The starting design is an antibody Fv set against a DUF6294 domain-containing protein from a Candidatus Rokubacteria bacterium. The structures and binding effects described here come from computation, and none is an experimental finding.

Target: MAIFPSVGGRRGFKSWTWSDWTIGDLHLEYGTLTLESRGRAHFECVTYTTRRNGPDHWWAGFSLETREGVKLHAEPPRAGIAMPDDGPGVRYRWSFDFSYEASNFARIARVVQNAAR

Starting design: VH: EVQLQESGPSLVKPSQTLSLTCSVTGDSNTNILRSWIRKFPGNKLEYMGYIDGRGNTYYHPSLKSRISITRDTSKNQYYLQLNSVTTEDTATYYCARGSSSYWGQGTSVTVSS VL: DIVLTQSPATLSVTPGDSVSLSCRASQSVQDFLHWYQQKSHESPRLLIKYATILESGIPSRFSGSGSGTDFTLSINSVETEDFGMYFCQQDKNDPSTFGGGTKLEIK

Here is the predicted structure of the unmutated complex.
């Protein structure tokens, strides 16, 4: 499911989703970045690890860009919660917020997640 | 575009081993969990187990002594073996991707003399 | 094992009615509760994930609510294609388990 930018509303929002993204043993099962027109961003996701020698972290950062690829905001990667050596039967829900310049909301048309382990 | 296709015998005799293959096309991710789920007559679903990207498995405790899930990542195929079947193992068997977000078409298996 | 109890077992409705299907867990599954539709001779189709999130491609007349132990799938203005079986699933704890299903049928 994707939420497209609102047209005509004062309190619009935009969202991007990722599903089943794997980097080695790290898995982002589902994740959503939601931008509010007031300049607030919320990332929320479910992750797990298949590695037994933890702890592991999914690192997430974001580039907010125009349609042409001009970077309007670069949010550096930060570590998600620690995922102890529990194996893949345990899912972890976590989130974080960040701010971006509200006047850029209308121009943001793409998001790149810069993920790492 | 992802397709999961189960294959194997539709009839197995009691005490034999049921062997099923899940063939995956349109998805090159070998690190994601692959699951086996079955549906009994009467619409009861049972999550049988999974195999992860490292080859580690989880099996439902009621099946642990009889079940084996394996894989051949070079063929993008996943296998279910269920030993010593009885008529109570008659079901439709599905393979599934990840947290069961996408299911194969299923294959009907009858265990009968 | 976490037991999921779905009610009612059968729900007979006329197209255009709005309905709610219940799923109750024997212990908290937080929001790790998912809803599936299965029509005759088809595979289960994911409708709602994580209790409230509509799966891509699923009509907006479907919605989910609840957390912890009590969950609801709602269908606003049932259409003829909606008749069939509905299952809830938890994957908070291994083994993952399913509810017994609710049959939605035409009155």
């Amino acid at each position: 499911m994707a939420i497209f930018p609102s047209v005509g509303g004062r309190r619009g929002f935009k969202s991007w989703t990722w599903s089943d993204w794997t980097i080695g043993d790290l898995h982002l099962e589902y994740g959503t970045l939601t931008l509010e027109s007031r300049g607030r961003a919320h990332f929320e996701c479910v992750t797990y690890t298949t590695r037994r020698n933890g702890p592991d972290h999914w690192w997430a950062g974001f580039s907010l860009e125009t349609r042409e690829g001009v970077k309007l905001h670069a949010e550096p990667p930060r570590a998600g919660i620690a995922m102890p050596d529990d194996g893949p039967g345990v899912r972890y829900r976590w989130s974080f917020d960040f701010s971006y310049e509200a006047s850029n909301f209308a121009r943001i048309a793409r998001v790149v997640q810069n993920a790492a382990r | 575009e992802v397709q999961l296709q189960e294959s194997g015998p539709s009839l197995v005799k009691p005490s034999q081993t049921l062997s099923l293959t899940c063939s995956v096309t349109g998805d090159s991710n070998t690190n994601i969990l692959r699951s086996w789920i079955r549906k009994f007559p009467g619409n009861k679903l049972e999550y049988m187990g999974y195999i992860d990207g490292r080859g580690n498995t989880y099996y439902h405790p009621s099946l642990k002594s009889r079940i084996s899930i394996t894989r051949d990542t070079s063929k993008n195929q996943y296998y279910l073996q269920l030993n010593s079947v009885t008529t109570e193992d008659t079901a439709t068997y599905y393979c599934a991707r990840g947290s069961s977000s996408y299911w194969g078409q299923g294959t009907s298996v009858t265990v009968s003399s | 094992d976490i037991v999921l109890t779905q009610s009612p077992a059968t729900l007979s409705v006329t197209p255009g009615d709005s309905v709610s299907l219940s799923c109750r867990a024997s212990q908290s599954v937080q929001d790790f509760l998912h809803w599936y539709q299965q029509k005759s001779h088809e595979s289960p189709r994911l409708l709602i994930k994580y209790a409230t999130i509509l799966e891509s491609g699923i009509p907006s007349r479907f919605s989910g609510s609840g957390s912890g132990t009590d969950f609801t799938l709602s269908i606003n203005s049932v259409e003829t294609e909606d008749f069939g079986m509905y299952f809830c699933q938890q994957d908070k704890n291994d083994p993952s388990t399913f509810g017994g299903g609710t049959k939605l049928e035409i009155k």

Numbering runs sequentially along each chain, not by an antibody scheme. Binder residues carry VH or VL, and all others belong to the target.

On the heavy side, VH N29 and VH N31 meet T22, VH I32 and VH R97 meet D20, and VH L33 rests against Y48 and P88. VH R54 pairs with D25, and VH S99 hydrogen-bonds to E29 and R91. On the light side, VL D31 pairs with R93, while VL F32, VL K49, VL Y50 and VL I53 cover a patch formed by Y30, V46 and R91.

Does VH N56→S + VL D31→Q + VL F32→Q reduce predicted binding to the target? Yes, sharply. VH N56 only grazes T50, but the light-chain substitutions remove the charge that pairs with R93 and the ring that lies on V46 and R91. The variant has no reliable placement, and this step cannot separate the causes.

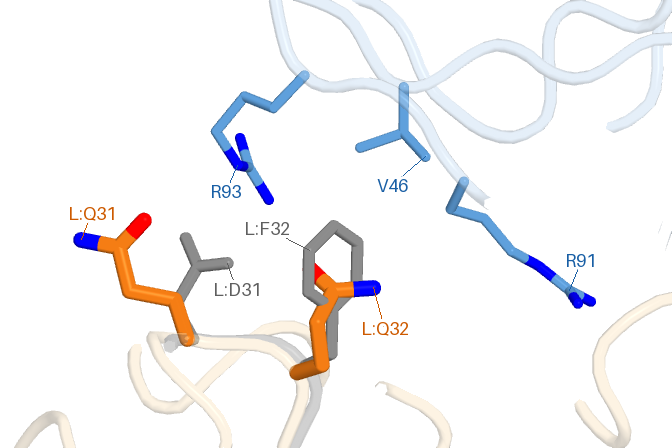
VL F32→Q and VL D31→Q are overlaid on the earlier pose near V46, R91 and R93, with old side chains gray, new ones orange and target residues blue. Throughout, dashed lines are the polar contacts of just the one model drawn; the description keeps to bonds found in a majority of the models.

Is the VL D31→S variant predicted to bind worse than the running best, still the starting design? Yes, much worse. Serine is short and neutral, so it cannot replace the salt bridge to R93 in CDR-L1. This substitution alone leaves the binding mode uncertain, suggesting that the charge pair is an anchor.

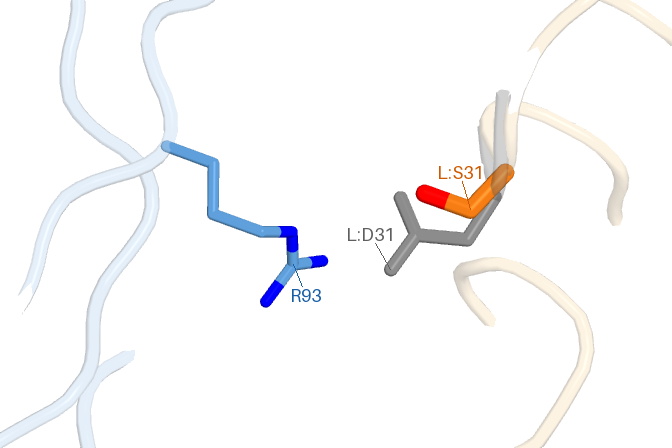
VL D31→S is overlaid on the earlier pose beside R93.

True or false: compared with the running best, VH N31→Y + VL D31→W changes predicted binding very little. False; it deteriorates greatly. Large aromatics replace the asparagine against T22 and the aspartate paired with R93, and no dependable pose emerges. Losing the aspartate could explain this by itself, so the tyrosine remains unjudged.

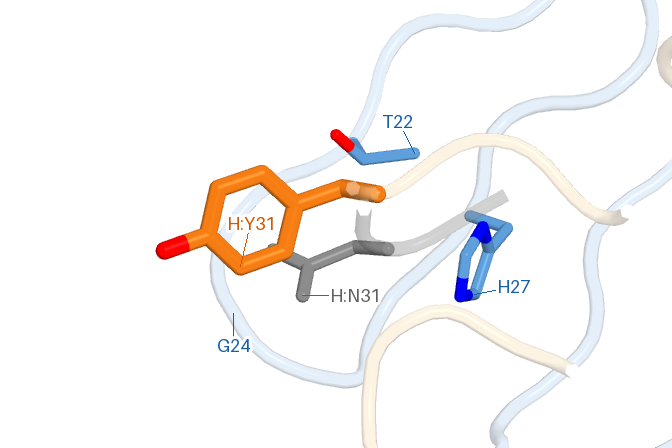
VH N31→Y is overlaid on the earlier pose near T22, G24 and H27.

Does VH N31→G + VH R54→P reduce computed binding? No, it increases it, and both substitutions carry forward. Glycine keeps only a faint touch on T22 and H27. Proline gives up the salt bridge to D25 and nestles against G24 and D25.

New hydrogen bonds appear nearby: VH N29 to the backbone of D20, VH D52 to H27, and VH N56 to T50. The smaller residues may let the heavy-chain loops settle more snugly, although neither can take the credit alone.

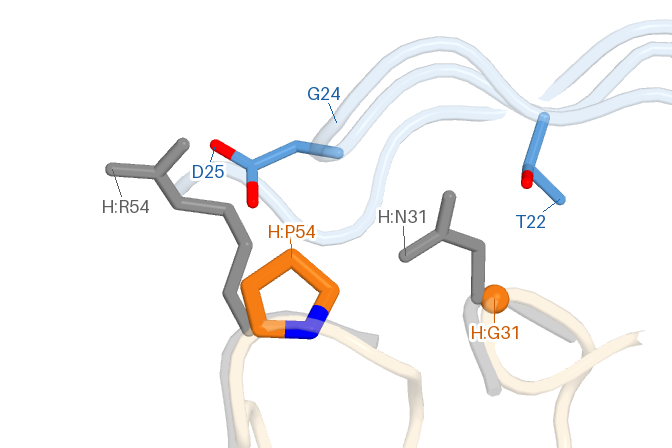
VH R54→P and VH N31→G appear near T22, G24 and D25, with the old binder overlaid on the new pose.

Is the VH I32→V variant worse at binding than the running best? No, it is predicted to be better, and it becomes the running best. Both side chains lie against D20, so the contacts do not explain the gain. Valine, one methylene shorter, may simply fit this part of CDR-H1 more comfortably.

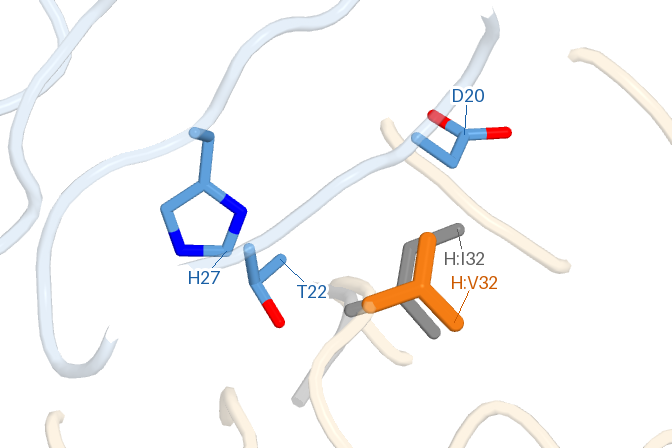
VH I32→V is shown with D20, T22 and H27.

True or false: VH R97→V + VL D31→K + VL Y50→R leaves modelled binding nearly unchanged. False; it falls steeply, and the pose becomes unreliable. Valine cannot keep the salt bridge to D20, and lysine puts a positive charge where aspartate paired with R93. Arginine displaces a tyrosine that hydrogen-bonds to E29 and lies on Y30 and V46. Any of these could be damaging.

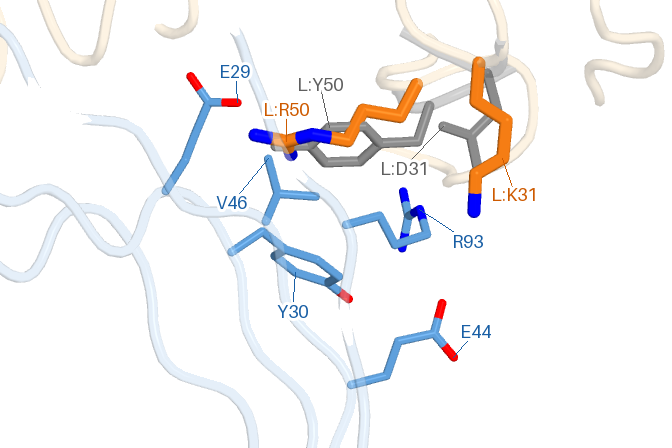
VL Y50→R and VL D31→K are overlaid on the earlier pose near E29, Y30, V46 and R93.

Does VL Y50→R on its own reduce predicted binding? Yes, by a wide margin. Arginine might seem a natural partner for E29, but the variant finds no convincing placement. Tyrosine probably suits this CDR-L2 position because it does two jobs: its ring covers Y30 and V46 while its hydroxyl reaches E29.

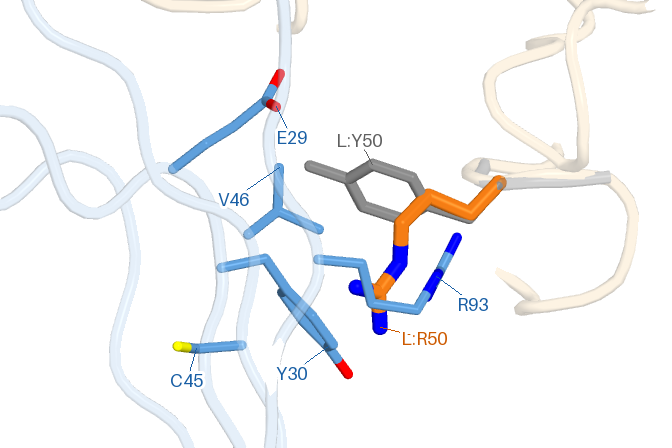
VL Y50→R is shown with E29, Y30, V46 and R93.

Is the VH L33→F + VH N56→H variant expected to bind worse than the running best? Yes, far worse. In the running best, the leucine sits against H27 and Y48, and the asparagine hydrogen-bonds to D25 and T50. Phenylalanine instead meets P88, and histidine meets R52. VH D52 also loses its hydrogen bonds to H27 and T50. New contacts from VH Y50 to P88 and G89, and from VH P54 to T50, apparently do not compensate.

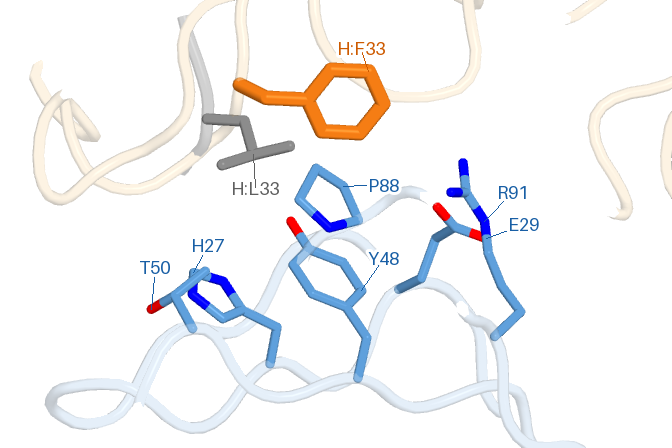
VH L33→F is shown with H27, Y48, T50 and P88.

True or false: VH L33→F alone makes little difference to predicted binding. False; the decline is again large. The ring trades H27 and Y48 for P88, and the same hydrogen bonds from VH D52 disappear. This substitution is therefore enough to produce the rearrangement. The space seems sized for leucine, with a bulkier residue disturbing the neighboring CDR-H2 loop.

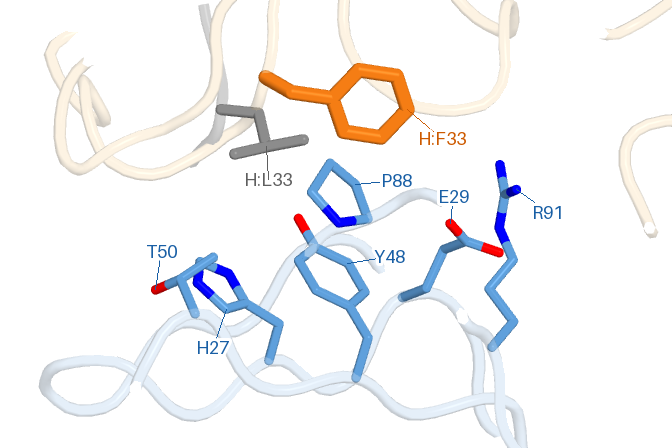
VH L33→F appears among H27, E29, Y48, P88 and R91.

Does VH N56→A reduce computed binding? Yes, severely. Alanine touches R51, but its methyl group cannot make the asparagine's hydrogen bonds to D25 and T50. Histidine also lacked those bonds, which suggests that this position needs polar groups with the right reach and geometry.

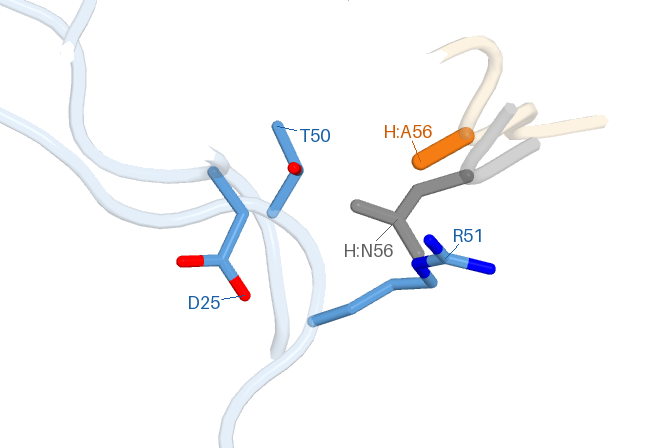
VH N56→A is shown with D25, T50 and R51.

Is the VH G31→I + VH Y50→R + VH P54→A variant worse at binding than the running best? Yes, the prediction is much worse, with no trustworthy pose. Isoleucine adds bulk near T22 and H27, arginine brings charge where tyrosine brushes T50 and G89, and alanine removes the proline ring from G24 and D25. Crowding or a looser loop could be responsible, but no substitution is isolated.

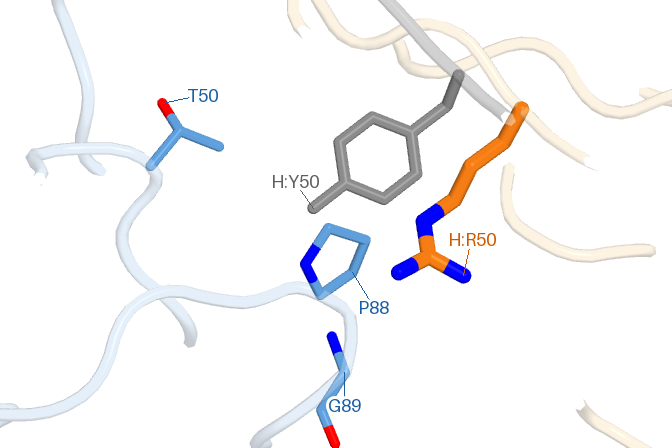
VH Y50→R is shown with T50, P88 and G89.

True or false: VH D52→L + VL K92→L + VL N93→Y barely alters predicted binding. False; it drops a long way, and the placement is uncertain. Leucine cannot reproduce the hydrogen bonds from VH D52 to H27 and T50. In CDR-L3, VL K92 bonds to the backbone of R91, and VL N93 lightly touches V90. Hydrophobic replacements might unsettle either loop.

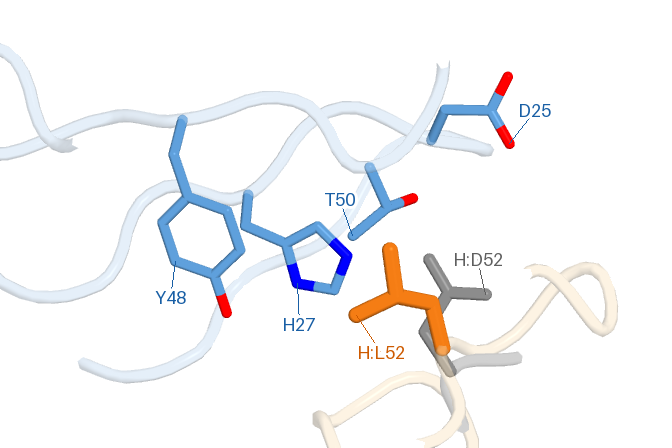
VH D52→L is overlaid on the earlier pose near D25, H27, Y48 and T50.

Does VH D52→R reduce binding? No, predicted binding holds at about the same level, and the running best keeps its aspartate. That aspartate bonds to H27 and T50 but sits near the like charge of D25. Arginine instead pairs with E29 and lies on Y48, with its own like charge nearby in R91.

The whole pose shifts. VH G53 and VH P54 take over contact with D20 from VH N29 and VH V32, VH L33 leaves Y48, and VL F32 gains Y92. This looks like an exchange of one workable arrangement for another, so the aspartate is not indispensable.

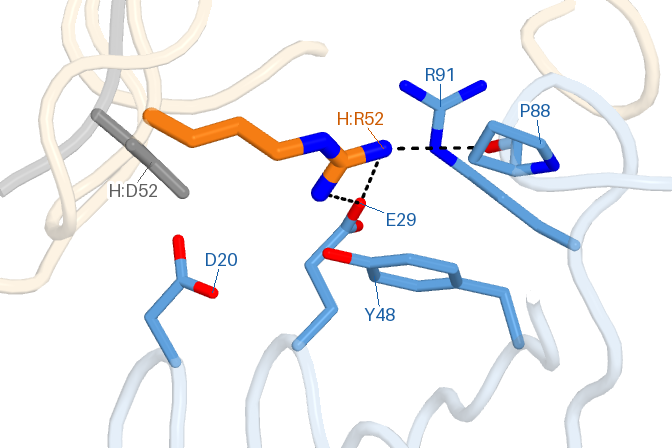
VH D52→R appears near E29, Y48 and R91, with the old binder overlaid on the new pose.

Is the VH G55→E + VH S99→A + VL D91→K variant predicted to bind worse than the running best? No, it is better, and all three substitutions are kept. VH position 55 makes no lasting target contact before or after. By now VH S99 only skims E29 and R91, so alanine gives up little.

VL D91 has a salt bridge to R91 but also lies close to the negative E29. Lysine loses both interactions and hydrogen-bonds to R91 through its backbone. Relief of the repulsion is a plausible reason for the gain, though it is not tested separately.

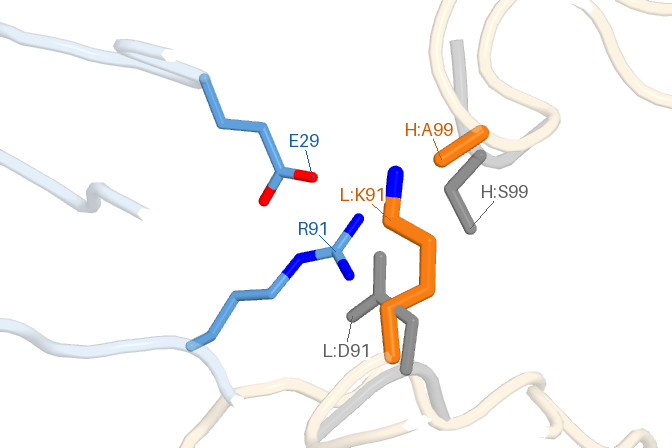
VL D91→K and VH S99→A are shown with E29 and R91.

True or false: VH Y50→F + VH Y58→W + VH G98→P changes modelled binding very little. False; it deteriorates, though less drastically than in the earlier losses. Phenylalanine keeps T50 and adds P88, tryptophan newly reaches P88, and VH R97 gains packing against D20. Proline loses the glycine's faint touch on D20. The added contacts do not explain the decline; proline may strain the short CDR-H3.

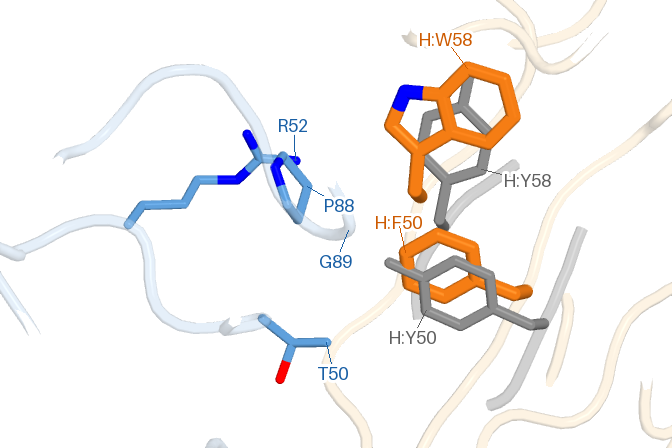
VH Y50→F and VH Y58→W are shown with T50, R52, P88 and G89.

Does VH P54→A + VH A99→S + VL Y50→T reduce predicted binding? Yes, greatly. Serine restores hydrogen bonds to E29 and R91, and VH G31 gains a backbone bond to T22. However, alanine scarcely reaches G24 and D25, VH N29 loses its bond to D20, and threonine abandons E29, Y30 and V46, merely brushing R93. Given the result with VL Y50→R, the missing tyrosine is a likely contributor.

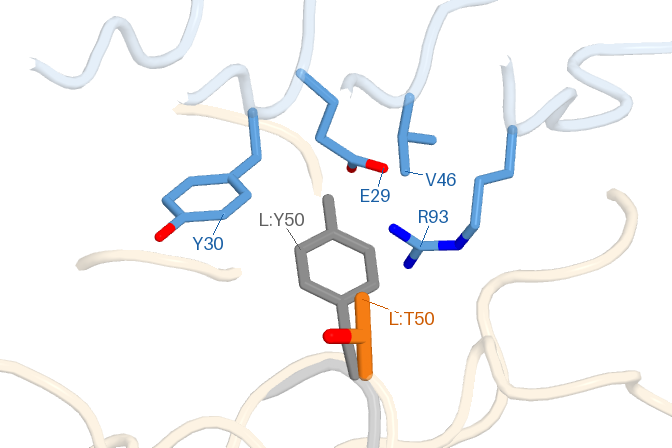
VL Y50→T is shown with E29, Y30, V46 and R93.

The best design overall carries VH N31→G + VH I32→V + VH R54→P + VH G55→E + VH S99→A + VL D91→K. It is predicted to bind far better than the starting design, and its interface is modelled with confidence.

Final design: VH: EVQLQESGPSLVKPSQTLSLTCSVTGDSNTGVLRSWIRKFPGNKLEYMGYIDGPENTYYHPSLKSRISITRDTSKNQYYLQLNSVTTEDTATYYCARGASSYWGQGTSVTVSS VL: DIVLTQSPATLSVTPGDSVSLSCRASQSVQDFLHWYQQKSHESPRLLIKYATILESGIPSRFSGSGSGTDFTLSINSVETEDFGMYFCQQKKNDPSTFGGGTKLEIK

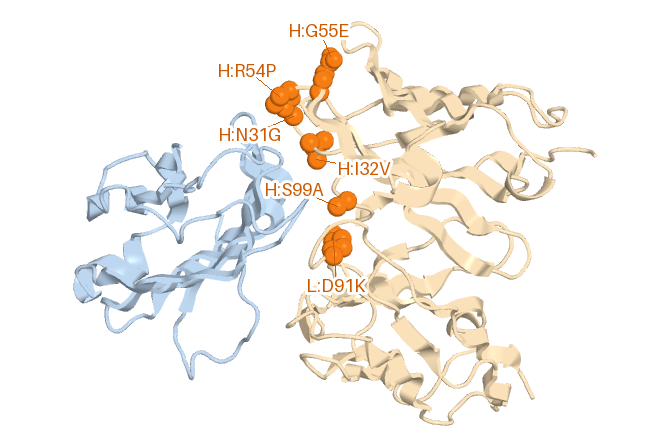
The whole final complex shows the target in pale blue, the binder in pale orange and the side chains that differ from the start as orange spheres.

Against this target, the predictions favor an acidic VL D31 opposite R93, an aromatic VL Y50 spanning E29, Y30 and V46, a moderately sized hydrophobic VH L33 against Y48, and a polar VH N56 bonding to D25 and T50. A single substitution at each of these positions brings a large predicted loss. VL F32 on V46, R91 and Y92, and VH R97 paired with D20, also carry the modelled interface, though neither is tested alone.

Along the stretch from D20 to D25, the predictions favor compact residues: VH V32, and VH G31 together with VH P54. VH position 52 accepts aspartate or, in a shifted pose, arginine. Near E29, the favored combination includes VH A99 and VL K91, leaving no acid at that light-chain position. They disfavor removing the charge that faces R93, replacing the tyrosine over Y30, enlarging the leucine beside Y48, and trading the hydrogen bonds around T50 for extra packing on P88.